# Side-chain swaps in a minibinder against a Pseudomonas DUF1842 protein

The target is a DUF1842 domain-containing protein from Pseudomonas: MNDSVATSTVVVENEVHADLSVNGEHSIFVSNSTTTTTSGTRLVVRAYQHMFNPFRIVQISFGIPLGTSAGTYRLGDPSNGIVAQLLPPNTAPLDSYNAIQGSITFVNAPTLEYVHGTFHFKARKFNEEETAIAEVTRGTLAIGSK

The starting minibinder has 64 residues: MLTDEEIREELRRIFPGMVIYIEFVNDDGQPFLIISHDPADPVTQEERSRLLALVRRNGLELAN

Modelled complex:
């Protein structure tokens, strides 16, 4: 059972798509589940793709300050407060790749009901001394109806 | 073996002050835990170790 608050009574029309390159291995991310919630002063968007053999979840997520307007923002830039994260297939528990550079564009101000835009980013594995890099490219967010 | 609710309580102790999302899923007889956190709050190695110990003690695997 999900521990999510049942505030999402709006029908969510969802796809989050991206091309992934993790340690030179390419794959395509296509979400089959999304959530959009608030966490303190942020809107948190999570997209999941179920993988099988073995069962695992690949996740892309964003933390977006409430009140963020439409426009293009750099990822990995502490000045704007927008964060992006990838948990790729084969990731050990909660070993995330956090965006260190890239861009996200919102078509309109993101809300609980509507997050549309594009993104791309490079991410580094958290807590690794080696430079493990993931690339997330050609990203699209299409959550909710325009 | 802890119940799902007791595991949720332990998870909140491991990640205090963090908004976390927790889901229990059974796949082919193996129970899995799905856990998500605010991407602005990266998980420390200590928290990860405690999470792993909790799931192992309770026969769970992490899906993510």
């Amino acid at each position: 059972m999900n521990d999510s608050v049942a505030t999402s009574t709006v029908v969510v029309e969802n796809e989050v798509h991206a091309d992934l390159s993790v340690n030179g291995e390419h794959s395509i991310f296509v979400s089959n589940s999304t959530t959009t919630t608030t966490s303190g002063t942020r809107l948190v968007v999570r997209a999941y793709q179920h993988m099988f053999n073995p069962f695992r979840i690949v996740q892309i997520s964003f933390g977006i300050p409430l009140g963020t307007s439409a426009g293009t923002y750099r990822l990995g830039d502490p000045s704007n407060g927008i964060v992006a994260q990838l948990l790729p297939p084969n990731t050990a528990p909660l070993d995330s790749y956090n965006a260190i550079q890239g861009s996200i564009t919102f078509v309109n101000a993101p809300t609980l009901e509507y997050v549309h835009g594009t993104f791309h980013f490079k991410a580094r594995k958290f807590n690794e001394e080696e430079t493990a890099i993931a690339e997330v490219t050609r990203g699209t967010l299409a959550i909710g109806s325009k | 073996m802890l119940t799902d609710e007791e595991i949720r309580e332990e998870l909140r102790r491991i990640f205090p002050g963090m908004v976390i999302y927790i889901e229990f899923v059974n796949d082919d007889g193996q129970p899995f835990l799905i856990i998500s956190h605010d991407p602005a709050d990266p998980v420390t190695q200590e928290e990860r170790s405690r999470l792993l110990a909790l799931v192992r003690r309770n026969g769970l695997e992490l899906a993510n």

Every structure and outcome here reflects a computed view of the interface, and none comes from the bench.

1. The first mutant is S36Y+L51Y, in the binder's second strand and second helix. The starting design, our reference until something beats it, has no reliable placement on the target, so neither old residue has assignable contacts. Carrying these swaps, the binder is predicted to bind less well than the reference. It too fails to dock convincingly, leaving the loss unexplained.

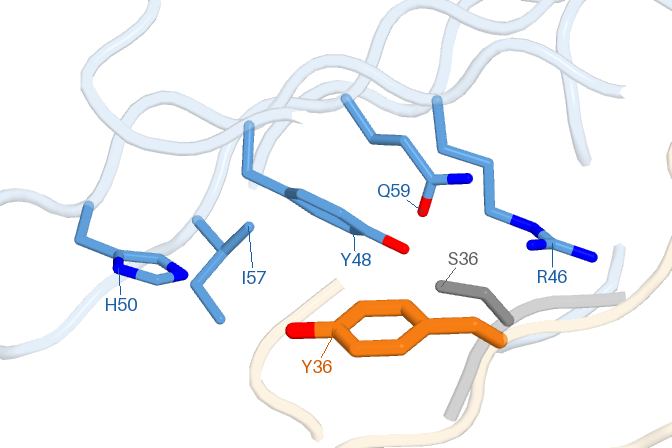
S36Y, with the old side chain in gray, the new one in orange, and target R46, Y48, H50, I57 and Q59 in blue. These views use one predicted model apiece and draw its polar contacts as dashes; a bond that most other predictions lack is treated as absent in the text.

2. E23L replaces an acid in the first strand, which has no known partner, with a hydrophobic side chain. With this swap, binding is expected to weaken. The model again cannot place the binder, so there is no structural reason to offer.

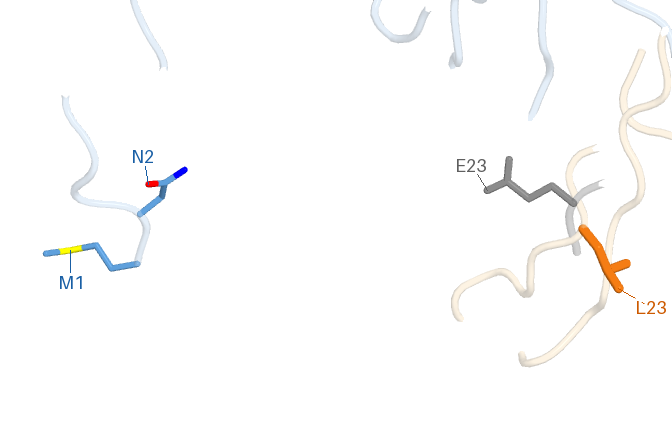
E23L, shown with target M1 and N2.

3. F32R+L52D puts charges at hydrophobic positions in the second strand and second helix, neither with defined target contacts. The predicted effect is to reduce binding, and the docking stays uncertain. The charges might disturb the binder's own packing, but that is a guess.

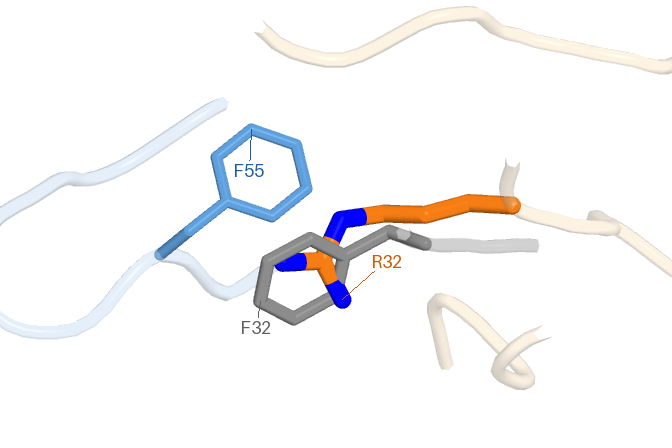
F32R, shown with target F55.

4. Y21H gives the first strand a smaller, more polar ring in place of a tyrosine whose contacts are unknown. Compared with the reference, the mutant shows a gain in predicted affinity and becomes the new reference. The binder now has a pose we can read, although H21 itself holds no consistent contact with the target. Perhaps the smaller ring simply lets the surfaces meet.

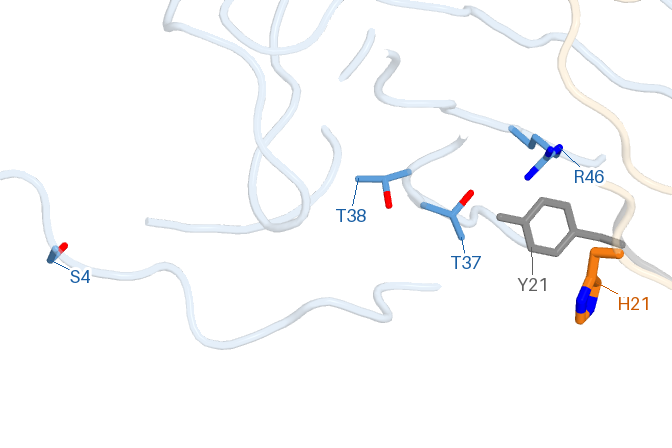
Y21H, with target S4, T37, T38 and R46.

5. R48Q+N64Q alters the second helix and the C-terminus. Binder R48 forms a salt bridge with target D95, while N64 rests on target I57 and shares a main-chain hydrogen bond with L94. Carrying both glutamines, the binder is impaired in modelled binding, and its pose becomes unreliable. The lost charge pair or the longer terminal side chain could be responsible.

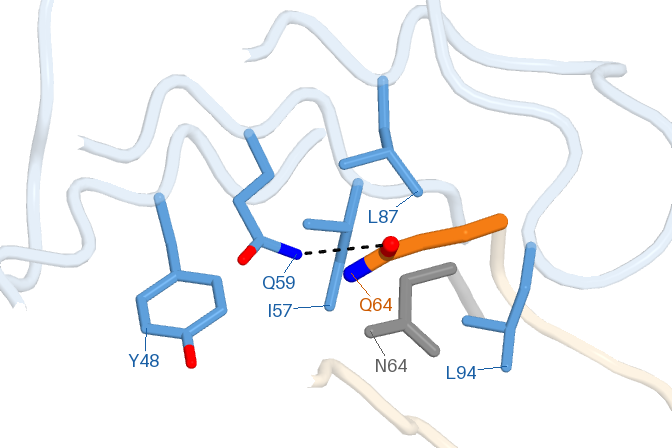
N64Q, with target Y48, I57, Q59, L87 and L94.

6. V25L+L51F enlarges two hydrophobic residues: V25, in the first strand against target F55, and L51, in the second helix against target L94. If both go in, binding is predicted to weaken. No clear docking survives, which suggests that at least one site has little room for extra bulk.

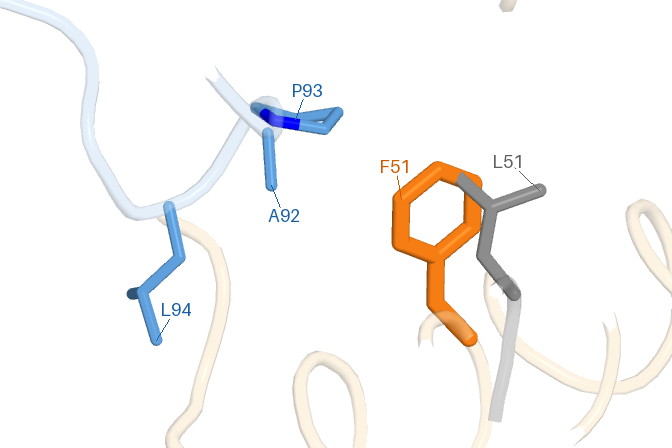
L51F, with target A92, P93 and L94.

7. D38H lies in the loop after the second strand, where the aspartate hydrogen-bonds to target S39 and pairs with R42. What this does to computed binding is reduce it sharply. The binder no longer settles on the target, probably because histidine cannot supply the negative charge that suits the arginine.

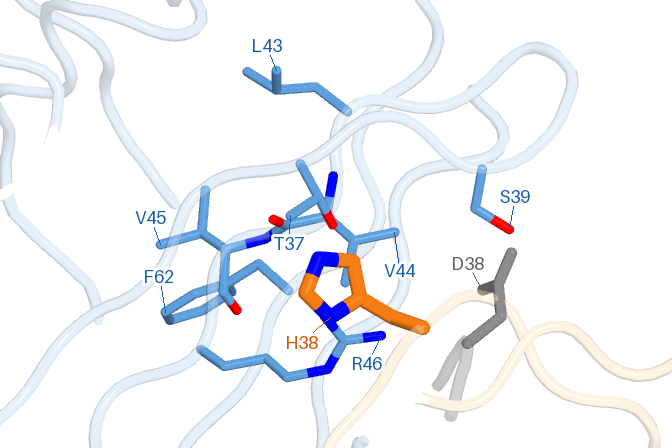
D38H laid onto the earlier design's pose, with target residues including S39, V44, R46 and F62.

8. F32Y adds a hydroxyl to a second-strand ring that lies against target F55. Relative to the reference, predicted affinity rises, and the swap is kept. Y32 still meets F55; elsewhere, binder D38 closes against target S39, and binder V43 leaves target L94. Tyrosine preserves the aromatic packing, but its hydroxyl finds no target partner, so the contacts do not fully explain the gain.

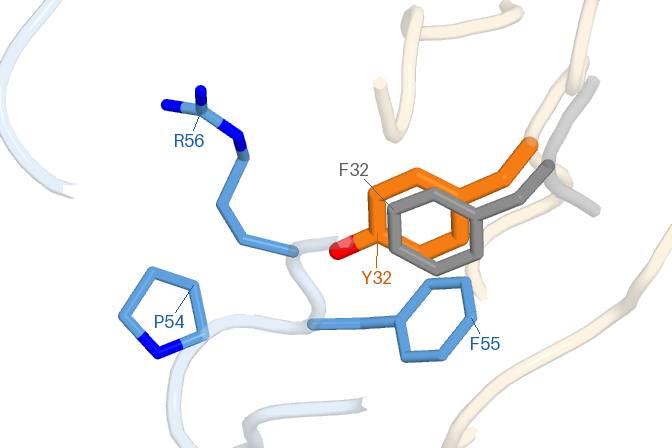
F32Y, with target P54, F55 and R56.

9. H37R changes a loop residue whose backbone hydrogen-bonds to target R46. With arginine here, the binder is predicted to bind more weakly than the reference. Its placement becomes uncertain. In this version of the loop, a long cation may have trouble avoiding the like charge of R46.

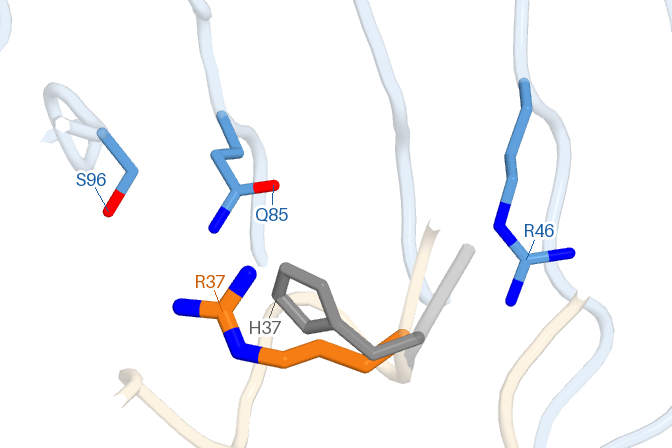
H37R, with target R46, Q85 and S96.

10. A63K+N64H remakes the binder's tail. A63 touches target F55 and I57, and its backbone bonds to R56 and I57; N64 touches I57 and hydrogen-bonds to Q59 and the L94 main chain. If these swaps are introduced, binding is expected to weaken greatly. There is no dependable pose afterward, and I suspect this closely held tail cannot fit one or both larger side chains.

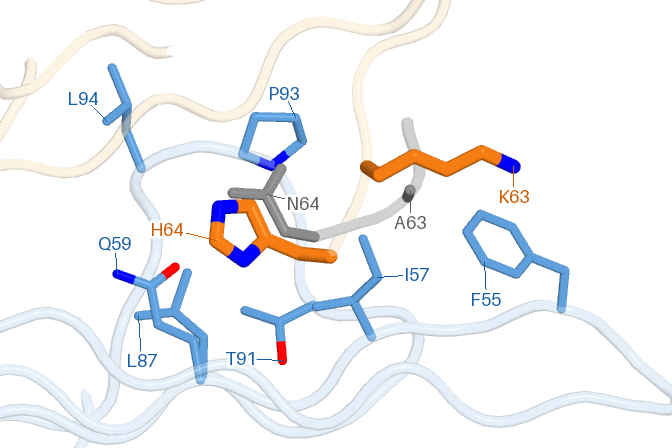
A63K+N64H, with target residues including F55, I57, Q59 and L94.

11. I34V+R48K shortens two side chains. Binder I34, in the second strand, sits on target I57, while R48 leans on target L94 and hydrogen-bonds to the P93 backbone. The modelled effect is a large reduction in binding, and a defined complex no longer emerges. Lysine may fail to reproduce arginine's hydrogen-bonding geometry, but its effect cannot be separated from the valine's.

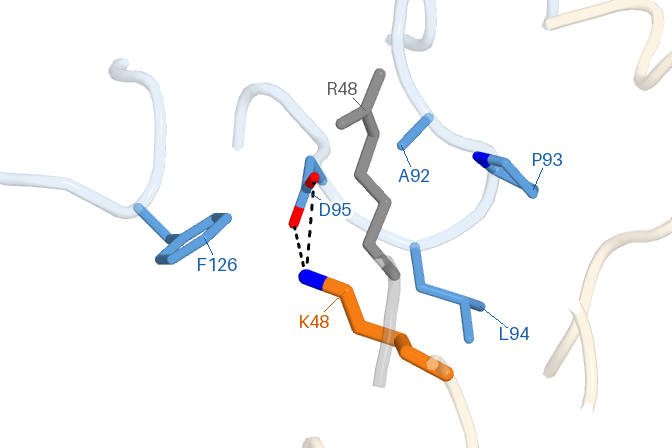
R48K, with target A92, P93, L94, D95 and F126.

12. N64Q now comes alone, adding a methylene to the terminal residue that contacts target I57, Q59 and L94. Against the reference, the mutant shows a large loss of predicted affinity and cannot be placed with confidence. Since the amide is retained, its reach seems to be what matters. This swap could also have contributed to the loss in mutant 5.

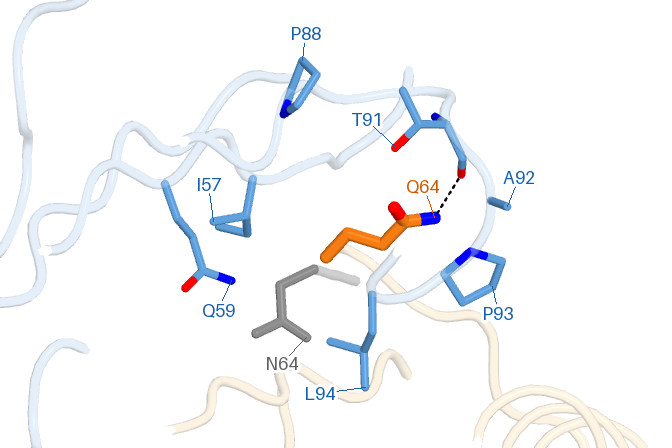
N64Q, with target residues including I57, Q59, P88 and L94.

13. V19D+S36G puts an acid at a loop position with no regular target contact, and removes a second-strand side chain that touches target R46 and hydrogen-bonds to Y48. Carrying the pair, the binder is improved in predicted binding and becomes the reference. D19 now lies against target S39, which binder D38 no longer packs against. The G36 backbone bonds to target R46, and binder H37 gains a bond to Q85. Glycine may let R46 reach the main chain, and an acid should suit this basic area, but neither swap is tested alone.

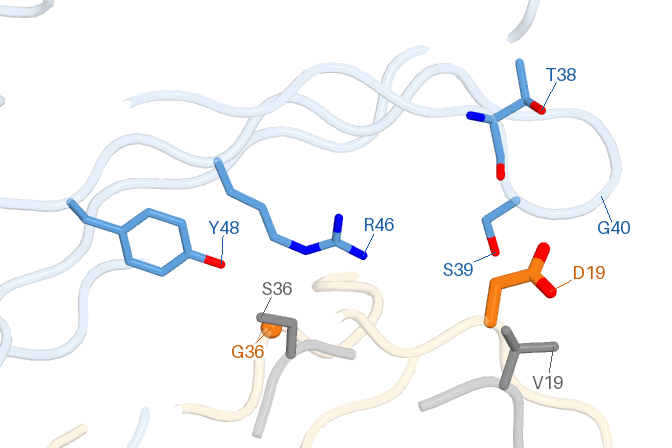
V19D+S36G, with target T38, S39, G40, R46 and Y48.

14. D41S+N64W replaces a loop acid paired with target R42, along with the terminal asparagine, which touches target I57 and L87 and bonds to Q59 and L94. What the mutant does to predicted binding is reduce it severely. S41 finds no lasting partner, and W64 only lies on target P93. Binder D38 also loses its bridge to R42, and A63 its main-chain bond to I57. Binder D19 gains bonds to target T37 and R46, apparently too little to offset damage at two anchors.

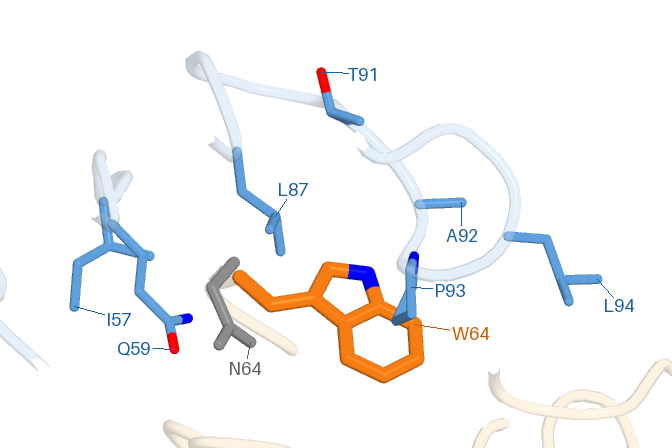
N64W, with target residues including I57, Q59, L87 and P93.

15. Q45R+R48Q moves a positive charge one turn along the second helix. Q45 has no persistent contact, and R48 bonds to the backbone of target P93. Compared with the reference, computed affinity increases, and both swaps carry forward. Q48 keeps the P93 bond and adds others to target D95 and N127, while R45 lies along N127 and bonds to its backbone. Binder V43 and L51 also pick up target N127 and P93, respectively. The wider polar network is a plausible reason for the gain.

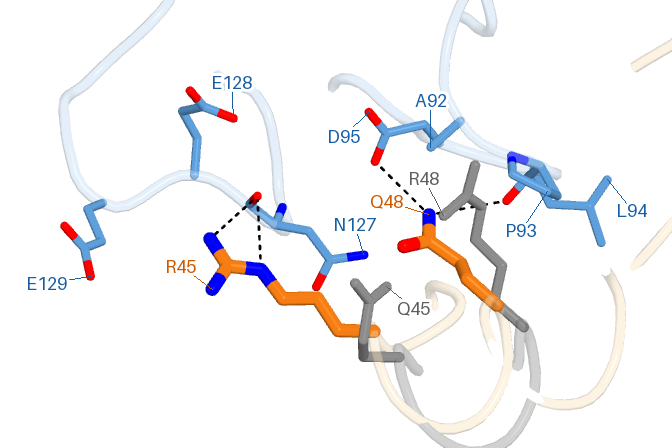
Q45R+R48Q, with target residues including P93, L94, D95 and N127.

16. I34V+H37R revisits two swaps in a new background. I34 touches target Y48, F55 and I57; H37 bonds to target Q85, touches L87 and holds R46 through its backbone. With both introduced, binding is predicted to improve, and this becomes the reference. V34 keeps the same partners, and R37 keeps the backbone bond while lying on target P93. Binder D19 gains a bond to target T37 and a salt bridge with R46, and binder E23 bonds to H50, although I35, P39 and P42 each give up some packing. H37R hurt by itself earlier, so the accompanying or intervening swaps, perhaps the neighbouring glycine, may have made room for it.

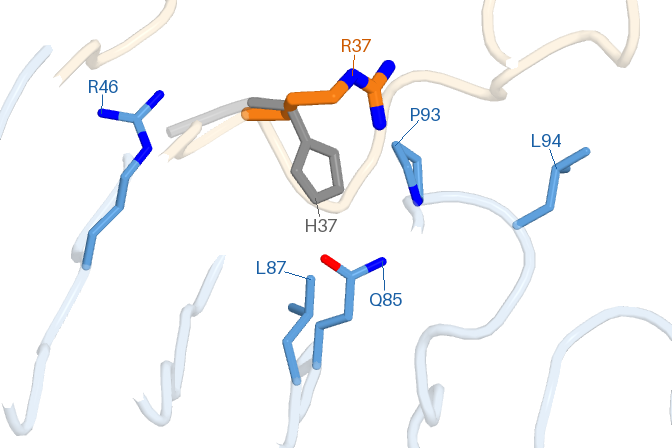
H37R, with target R46, Q85, L87, P93 and L94.

17. E23S shortens the first-strand glutamate that hydrogen-bonds to target H50. Carrying serine, the binder is greatly impaired in predicted binding. S23 makes no stable contact, and binder H21 comes off target Y48, although A63 regains its hold on I57. Serine is probably too short to reach H50, loosening this strand.

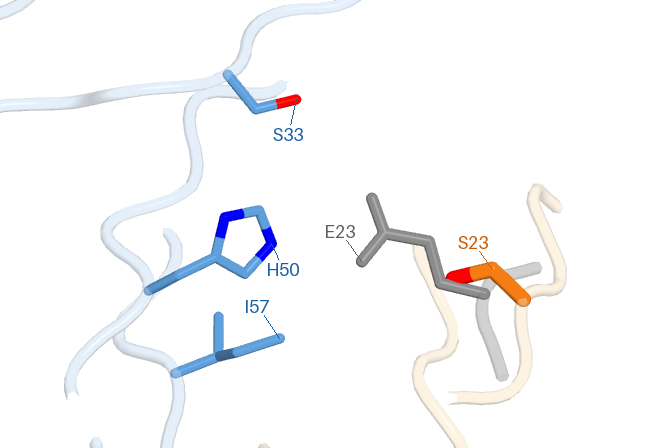
E23S, with target S33, H50 and I57.

The best design is mutant 16, which carries V19D+Y21H+F32Y+I34V+S36G+H37R+Q45R+R48Q. Its interface is modelled with confidence, and it is predicted to bind far better than the start.

Its sequence is: MLTDEEIREELRRIFPGMDIHIEFVNDDGQPYLVIGRDPADPVTREEQSRLLALVRRNGLELAN

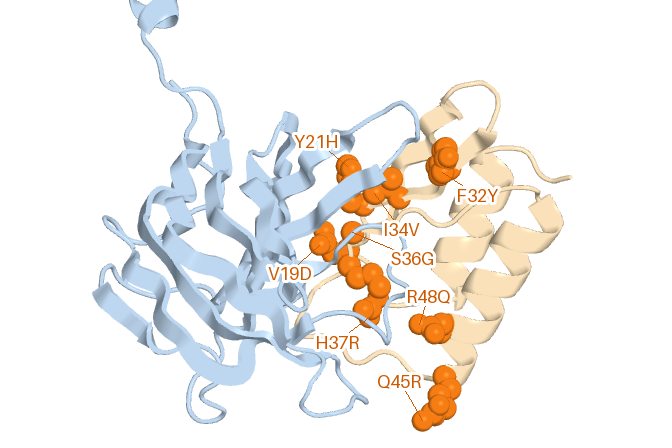
The final complex, with the target in pale blue, the binder in pale orange and the side chains that differ from the start as orange spheres.

The predictions favor acids facing the target's strand arginines: binder D38 and D41 for R42, and D19 for R46. They also favor a small residue at binder position 36, where the main chain meets R46, though glycine and D19 arrived together. In the first strand they prefer histidine to tyrosine at 21, against target T35, R46 and Y48, and a glutamate at 23 long enough to reach H50.

Around target F55 and I57, the preferred surface is hydrophobic and aromatic, supplied by binder V25, Y32 and V34. The target's A92 to L94 loop is covered by binder R37, V43, R45, Q48, L51 and L62, mixing aliphatic packing with a hydrogen bond from Q48 to the backbone. At the tail, the models favor A63 followed by asparagine, with N64 bonding to target Q59 and the nearby main chain.

They argue against removing the acids that face R42, shortening E23 or enlarging N64, even by one methylene. Swaps at 34, 37 and 48 appear in both gains and losses, so those positions are best judged together with their neighbours.